Mutational analysis of a nanobody designed against an SseB N-terminal domain protein

The starting design was a 122-residue nanobody modelled against an SseB protein N-terminal domain-containing protein from Actinomycetes. Its CDR1 and CDR2 loops held a proline-rich target loop, CDR3 ran alongside a target strand, and its framework rested against a helix. All structures and binding effects described here were predicted by computation, and none was measured. Numbering is sequential along each chain and follows no antibody scheme.

Target sequence, possibly a single domain of the protein: MTTPADPTDPTAPRGDKPIPPVLYLPVRPGSTEEAPEVEMRRLADGRVALMVYTALDRLVGCCGPHQPWVLYRTDQLGELDRASPYDVVALDQPLPRELWHQATQGAGQS

Starting binder: QVQLVESGGGLVQAGGSLRLSCAASGRTSSIYDIAWFRRAPGKEREFVAAISWSSGSTYYTDSVKGRFTISRDHAKNTVSLQMNSLRPEDTAVYYCAALVYTDNPGLFKFSWGQGTRVTVSA

Modelled complex:
């Protein structure tokens, strides 16, 4: 198997399809559907990334099974940028495991 | 790094047709896809159609399927939106937007045009 197009690499560009009109966006744990707090990430180079996922299995694979999320229309990203500025959109990019959220119900809340 | 300019808007009667054009300039080899959005008076911006720059795969919102066709021309660095069977509810400012690769794989920026006005009279 040649390596230029590794289908198991979540960082590889998604084939020939345009970005879908609806995306899964990570939100901070504890935010509500009525007031979601989109969870952006600061990259090592200082840029703020909006994390977006094209499918739920992508979000789970990249962010873990306990990552809360919300659906956003792609046309809402401009308004989101005005409210919570971001520098880049990170499409289907994995988070390091140390950044994954843990199950809050099983973590023994104080 | 990528600039977008829309053209082709205007006044048309219901049932008529218009063809919008989105001309891209700058680092056009970095374009991932181009999409059309619209904002009607008093409404939020909504998605209309998108096309993959490399493959030509398309996607349409339900309300325009069968009436609108998005296409691309690599030689002219343009994307067109052919709008047929226009209705008064298609009246809006139409914007094109590009999702543009950065230097890092998987990281993108949006680039937006300024819009072109379409008015469909009854």
């Amino acid at each position: 198997m040649t390596t230029p197009a590794d289908p198991t690499d979540p960082t590889a560009p998604r084939g020939d399809k345009p970005i879908p009109p609806v995306l899964y966006l990570p939100v901070r744990p504890g935010s509500t559907e009525e007031a979601p707090e989109v969870e952006m990430r600061r990259l090592a180079d200082g840029r703020v990334a909006l994390m977006v996922y094209t499918a739920l299995d992508r979000l789970v694979g990249c962010c873990g099974p306990h990552q809360p999320w919300v659906l956003y229309r792609t046309d809402q990203l401009g308004e989101l940028d005005r409210a919570s500025p971001y520098d880049v959109v990170a499409l289907d990019q994995p988070l390091p495991r140390e950044l994954w959220h843990q199950a809050t119900q099983g973590a023994g809340q104080s | 790094q990528v600039q977008l300019v829309e053209s082709g808007g205007g006044l048309v009667q219901a049932g008529g047709s218009l063809r919008l054009s989105c001309a891209a300039s700058g680092r056009t080899s970095s374009i991932y896809d181009i999409a059309w959005f619209r904002r009607a008076p008093g409404k939020e911006r909504e998605f209309v159609a998108a096309i993959s720059w490399s493959s030509g795969s398309t996607y349409y919102t339900d309300s325009v399927k069968g009436r609108f066709t998005i296409s691309r021309d690599h030689a002219k660095n343009t994307v067109s939106l052919q709008m047929n069977s226009l209705r008064p509810e298609d009246t809006a400012v139409y914007y094109c937007a590009a999702l543009v690769y950065t230097d890092n794989p998987g990281l993108f920026k949006f680039s937006w045009g300024q819009g072109t006005r379409v008015t469909v009279s009854a």

At the target loop, binder Y32, D33 and S55 hydrogen-bonded to the backbone, while binder A50, S52, Y59 and L99 covered target P18, I19 and P21. Binder G106 and F108 paired backbone to backbone with target L91 and V89, respectively. Binder F37 and F110 lay against the helix around target T74, and binder E44 formed a salt bridge with target R73. Each step mutated the running best binder, initially this design.

Step 1 made F108N, replacing a ring that lay against target L91. Built from the running best, the variant was predicted to be the weaker binder and was dropped. It could not be placed reliably on the target. Asparagine can make the same backbone bond, so the likely cost was the loss of a large nonpolar surface.

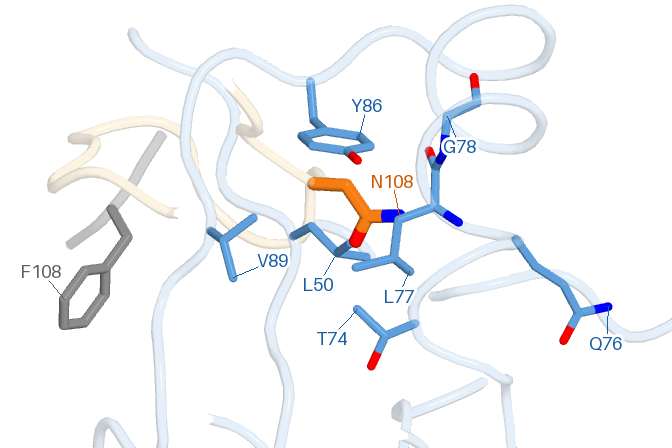
F108N laid onto the earlier pose near target T74, L77 and V89, with the old side chain gray, the new one orange and target residues blue. Dashes in these pictures mark polar contacts in a single prediction; some don't hold up in repeat predictions, and the text doesn't count them.

Step 2 made Y32W, where the tyrosine hydrogen-bonded to the backbone of target R14 and K17. The variant was expected to bind more weakly than the running best and was set aside. No dependable binding geometry emerged. Tryptophan is bulkier and lacks the hydroxyl, so it may have fitted poorly against that backbone.

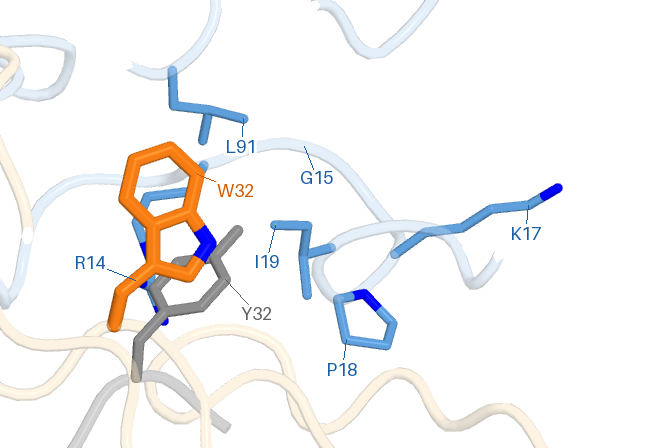
Y32W beside target R14, K17 and L91.

Step 3 made S55N at a serine that touched target D16 and bonded to its backbone. The computed verdict was a loss, and serine stayed. The variant's position was uncertain, but the longer amide may have been unable to reproduce a close-range hydroxyl bond.

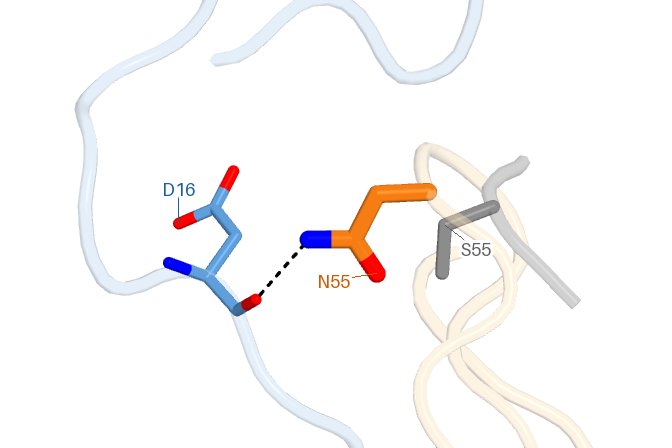
S55N beside target D16.

Step 4 made Y32K, again replacing the tyrosine bonded to target R14 and K17. The change was predicted to help binding greatly and became the running best. Lysine kept the backbone bond to target K17 and lay against target L91. Elsewhere, binder S54 gained a hydrogen bond to target D16, and binder K109 met target V88. A flexible chain with a positive tip probably suited a site offering both backbone carbonyls and nonpolar surface.

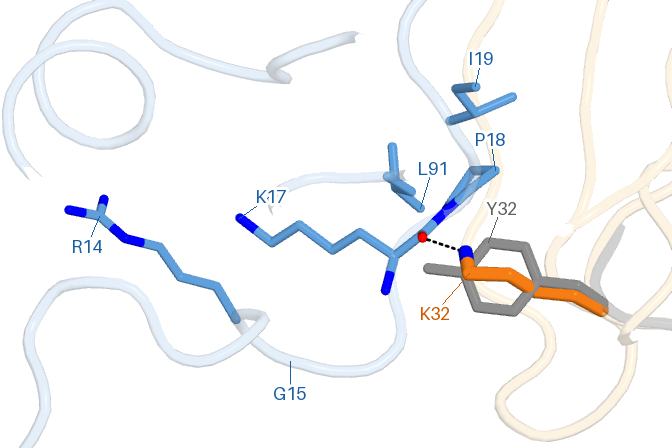
Y32K among target R14, K17, I19 and L91.

Step 5 made P105T at a proline that only grazed target Q93. The modelled variant bound about as strongly as the running best and was not adopted. Threonine also grazed Q93, and binder L107 gained contact with target L43. Position 105 seemed to contribute little directly.

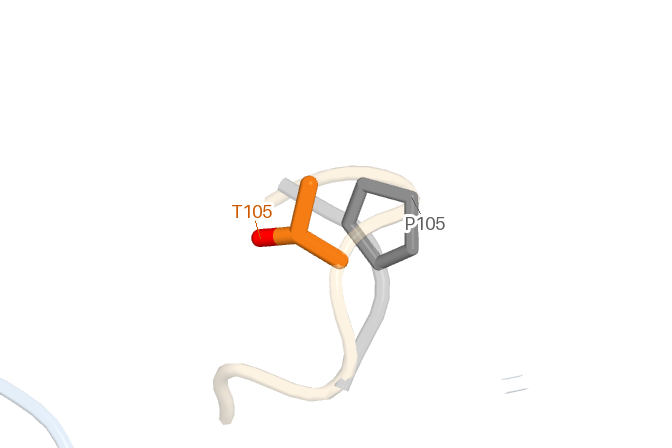
P105T, with no target residue close enough to be drawn.

Step 6 combined D33V, S52V, S55N and G106I. Binder D33 touched target P18 and bonded to the I19 backbone, both serines bonded to target D16, and the glycine paired with target L91. Much weaker binding was expected, and the variant was discarded. It had no well-defined placement. Losing polar groups along the target loop was a plausible cause, although only S55N had been tested alone.

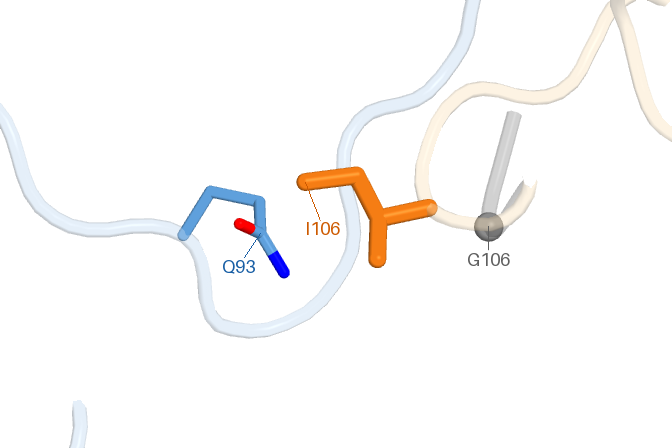
G106I near target Q93.

Step 7 made S52D, where serine hydrogen-bonded to both the backbone and side chain of target D16. The prediction was a loss, so serine remained. Aspartate lay against target D16, K17 and P18 without those bonds, and binder S54 also lost its bond to D16. Replacing a hydrogen-bond donor with a negative charge probably suited this acidic neighbour poorly.

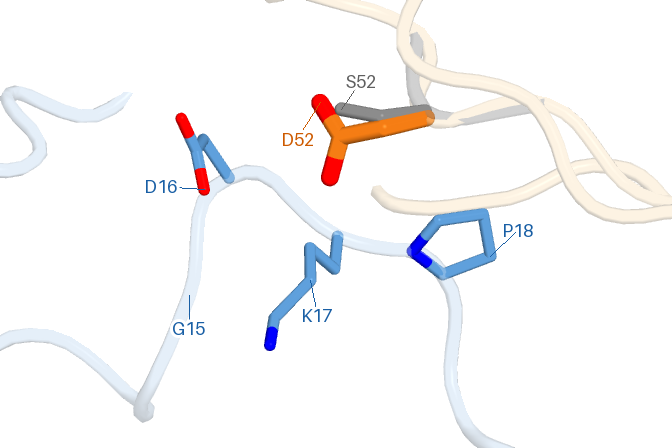
S52D near target D16, K17 and P18, with the old binder laid onto the new pose.

Step 8 made K32D at the lysine that bonded to the target K17 backbone and touched target L91. The change was computed to hurt binding severely and was rejected. No reliable complex was obtained. Aspartate is short, negative and unable to donate a side-chain hydrogen bond, so it presumably could fill neither of the lysine's roles.

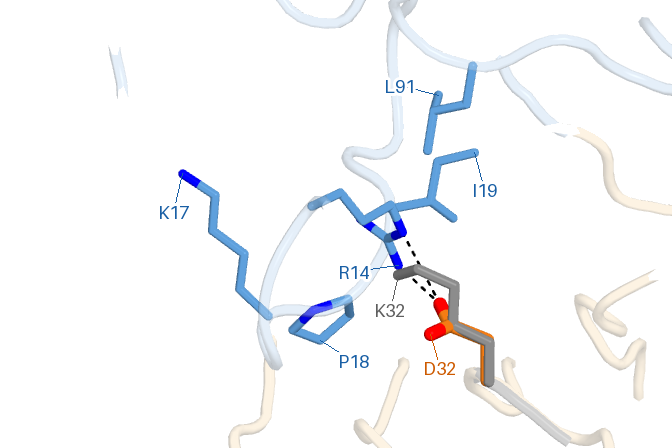
K32D among target R14, K17, I19 and L91.

Step 9 combined D33W, N104Q, P105L and F108K. In that order, the original residues contacted target P18 and I19, bonded to R47, grazed Q93, and held V89 and L91. The resulting variant was predicted to be a far weaker binder and was dropped. Its contacts could not be assigned. Crowding at binder position 33 and loss of the ring at 108 were possible causes that this step could not separate.

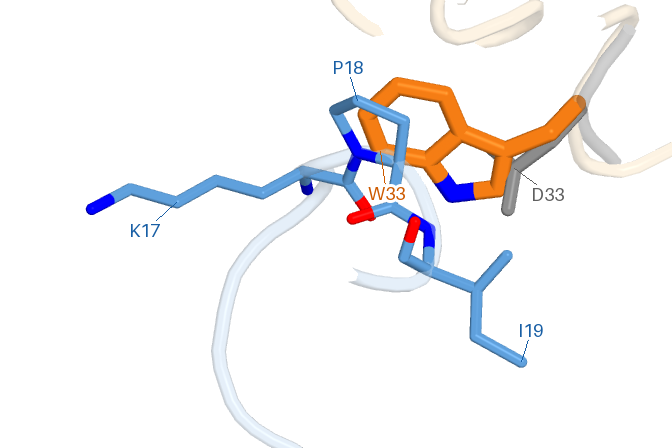
D33W laid onto the earlier pose beside target K17, P18 and I19.

Step 10 combined K32Y, S52G, L107K and F108V. The lysine engaged target K17 and L91, the serine bonded to target D16, and the leucine and phenylalanine covered the target strand from V88 to L91. The variant was expected to bind far more weakly and was not kept. Its orientation was unresolved. Reversing step 4 probably contributed, and reduced nonpolar cover on the strand may have added to the cost.

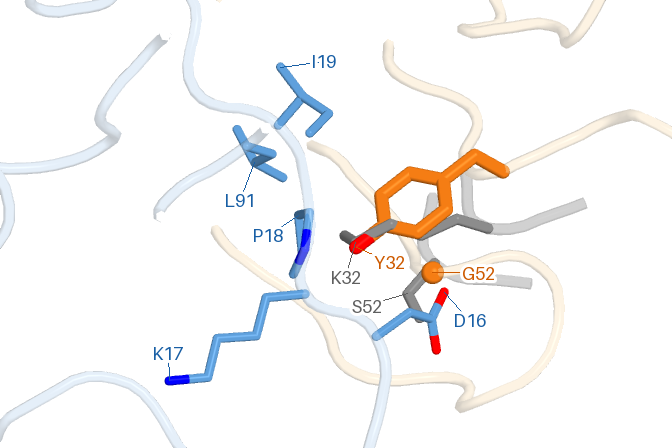
K32Y and S52G near target D16, K17, P18 and L91.

Step 11 made T102V at a threonine in marginal contact with target V88. The computed verdict was a gain, and the variant became the running best. Valine only brushed target R47 and V88, while binder K109 lost its contact with V88. A methyl group may have suited that nonpolar neighbour better than a hydroxyl, but the contacts did not clearly explain the gain.

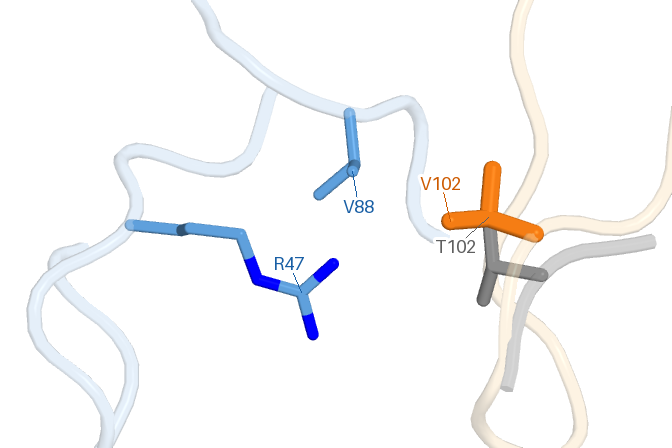
T102V beside target R47 and V88.

Step 12 combined D33E, A50G, S52N and V102T. The first three positions all lay against target P18, with binder D33 also bonded to target I19, while the valine brushed target R47 and V88. Together the changes were predicted to hurt binding greatly, and none was retained. The variant found no convincing position. Besides undoing step 11, it may have disturbed the close fit around target P18.

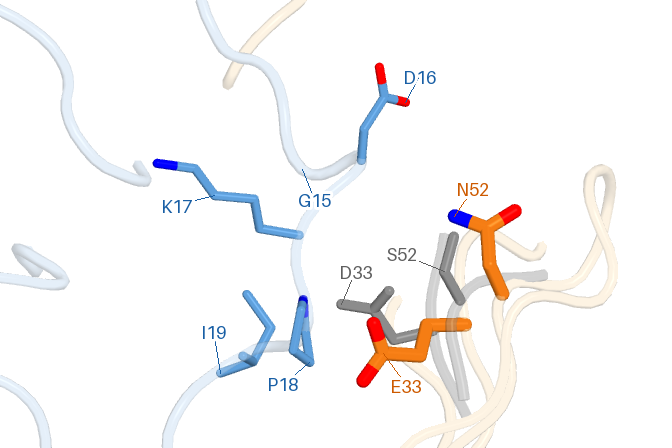
D33E and S52N along target G15 to I19.

Step 13 combined S52V, D103Y, N104Y and P105N. The serine touched target P18, the aspartate formed a salt bridge with target R47, and the asparagine and proline skimmed target R47 and Q93, respectively. As modelled, this variant was much the weaker binder, and the running best stood. No trustworthy interface emerged. Removal of the salt bridge or the serine hydroxyl could have contributed, but neither was isolated.

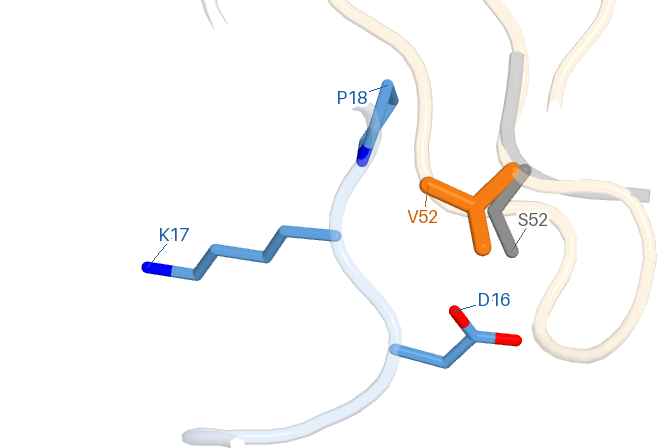
S52V laid onto the earlier pose near target D16, K17 and P18.

Step 14 combined D33S, I34V, S57E and F108Y. The aspartate contacted target P18 and I19, the isoleucine had no consistent contact, the serine skimmed target D16 to P18, and the phenylalanine held target V89 and L91. The variant was expected to bind more tightly and became the running best, carrying all four mutations forward.

Binder S33 kept the backbone bond and now packed against target I19 as well as P18. Binder A35 and A50 also settled against I19, which binder V34 only brushed. Binder E57 lay along target K17 and P18 and formed a salt bridge with K17, while binder Y108 preserved the strand contacts. Binder K32 exchanged its K17 bond for a salt bridge with target D16, and binder A50 and S55 lost packing against target P18 and D16, respectively. A closer fit around I19 and better charge pairing were plausible reasons, though no single mutation could be credited.

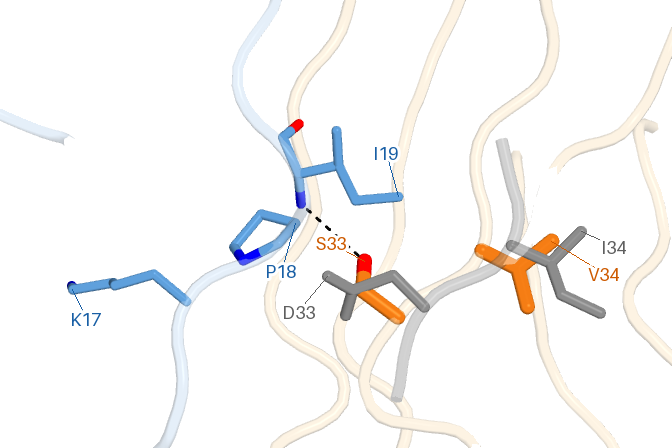
D33S and I34V beside target K17, P18 and I19.

Step 15 combined A35V, S52F, S54N and S55H. The alanine touched target I19, and all three serines hydrogen-bonded to target D16. The predicted verdict was a large loss, and the set was discarded. Binder F52 lay against target K17 and P18, but the other new residues made no lasting contact. Binder S33 lost its hold on target I19, binder E44 lost its salt bridge, and binder D103 came near the like-charged target D45. The larger side chains probably dismantled the bonds around D16 and shifted the binder.

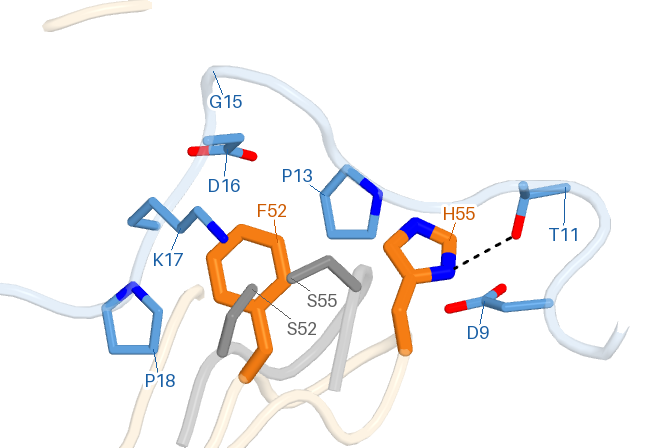
S52F and S55H near target P13, D16, K17 and P18.

Step 16 combined I51V, S54V, Y59D and L99Q. The original residues, respectively, grazed target P18, bonded to D16, covered P21 and touched I19. The changes were computed to hurt binding and were not adopted. Binder Q99 still met target I19, but the other new residues made only glancing contacts. Binder S33, A35 and A50 lost their packing against I19, although binder K32, A50 and S55 recovered earlier contacts. Looser cover of target I19 and P21 and the missing bond to D16 may have shared responsibility.

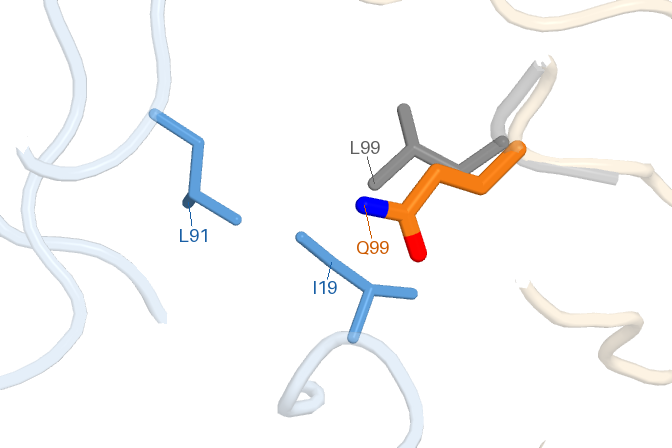
L99Q beside target I19 and L91.

The overall best was the step 14 design, which carried Y32K, D33S, I34V, S57E, T102V and F108Y. It had a confidently modelled interface and was predicted to bind far better than the starting design.

Final binder: QVQLVESGGGLVQAGGSLRLSCAASGRTSSIKSVAWFRRAPGKEREFVAAISWSSGETYYTDSVKGRFTISRDHAKNTVSLQMNSLRPEDTAVYYCAALVYVDNPGLYKFSWGQGTRVTVSA

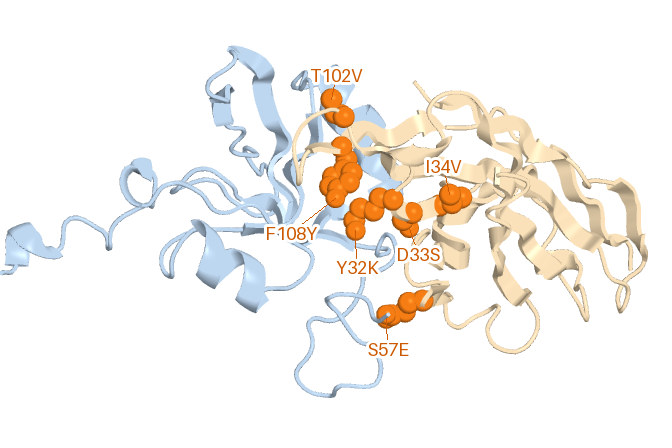
The final complex, with the target pale blue, the binder pale orange and side chains that differ from the start shown as orange spheres.

The predictions favored a binder that meets the target loop with small side chains flanked by complementary charges. The clearest single preference was lysine at binder position 32, which finally paired with target D16. Binder serines 52, 54 and 55 supplied hydrogen bonds to the same residue. Binder S33, A35, A50 and L99 surrounded target I19, and the rings of binder F47 and Y59 covered target P21. Binder E57 paired with target K17, although its benefit, like that of S33, was seen only in combination.

Along the target strand, the favored design had valine at binder position 102, backbone pairing through G106, a nonpolar L107 and an aromatic residue at 108. Binder F37 and F110 covered the helix, and binder E44 and D103 paired with target R73 and R47, though these four were never tested individually. The predictions argued against tryptophan or aspartate at binder position 32, aspartate at 52, and asparagine at 55 or 108. With less certainty, the combined mutations also argued against adding bulk beside the target loop or putting charged residues in place of nonpolar contacts.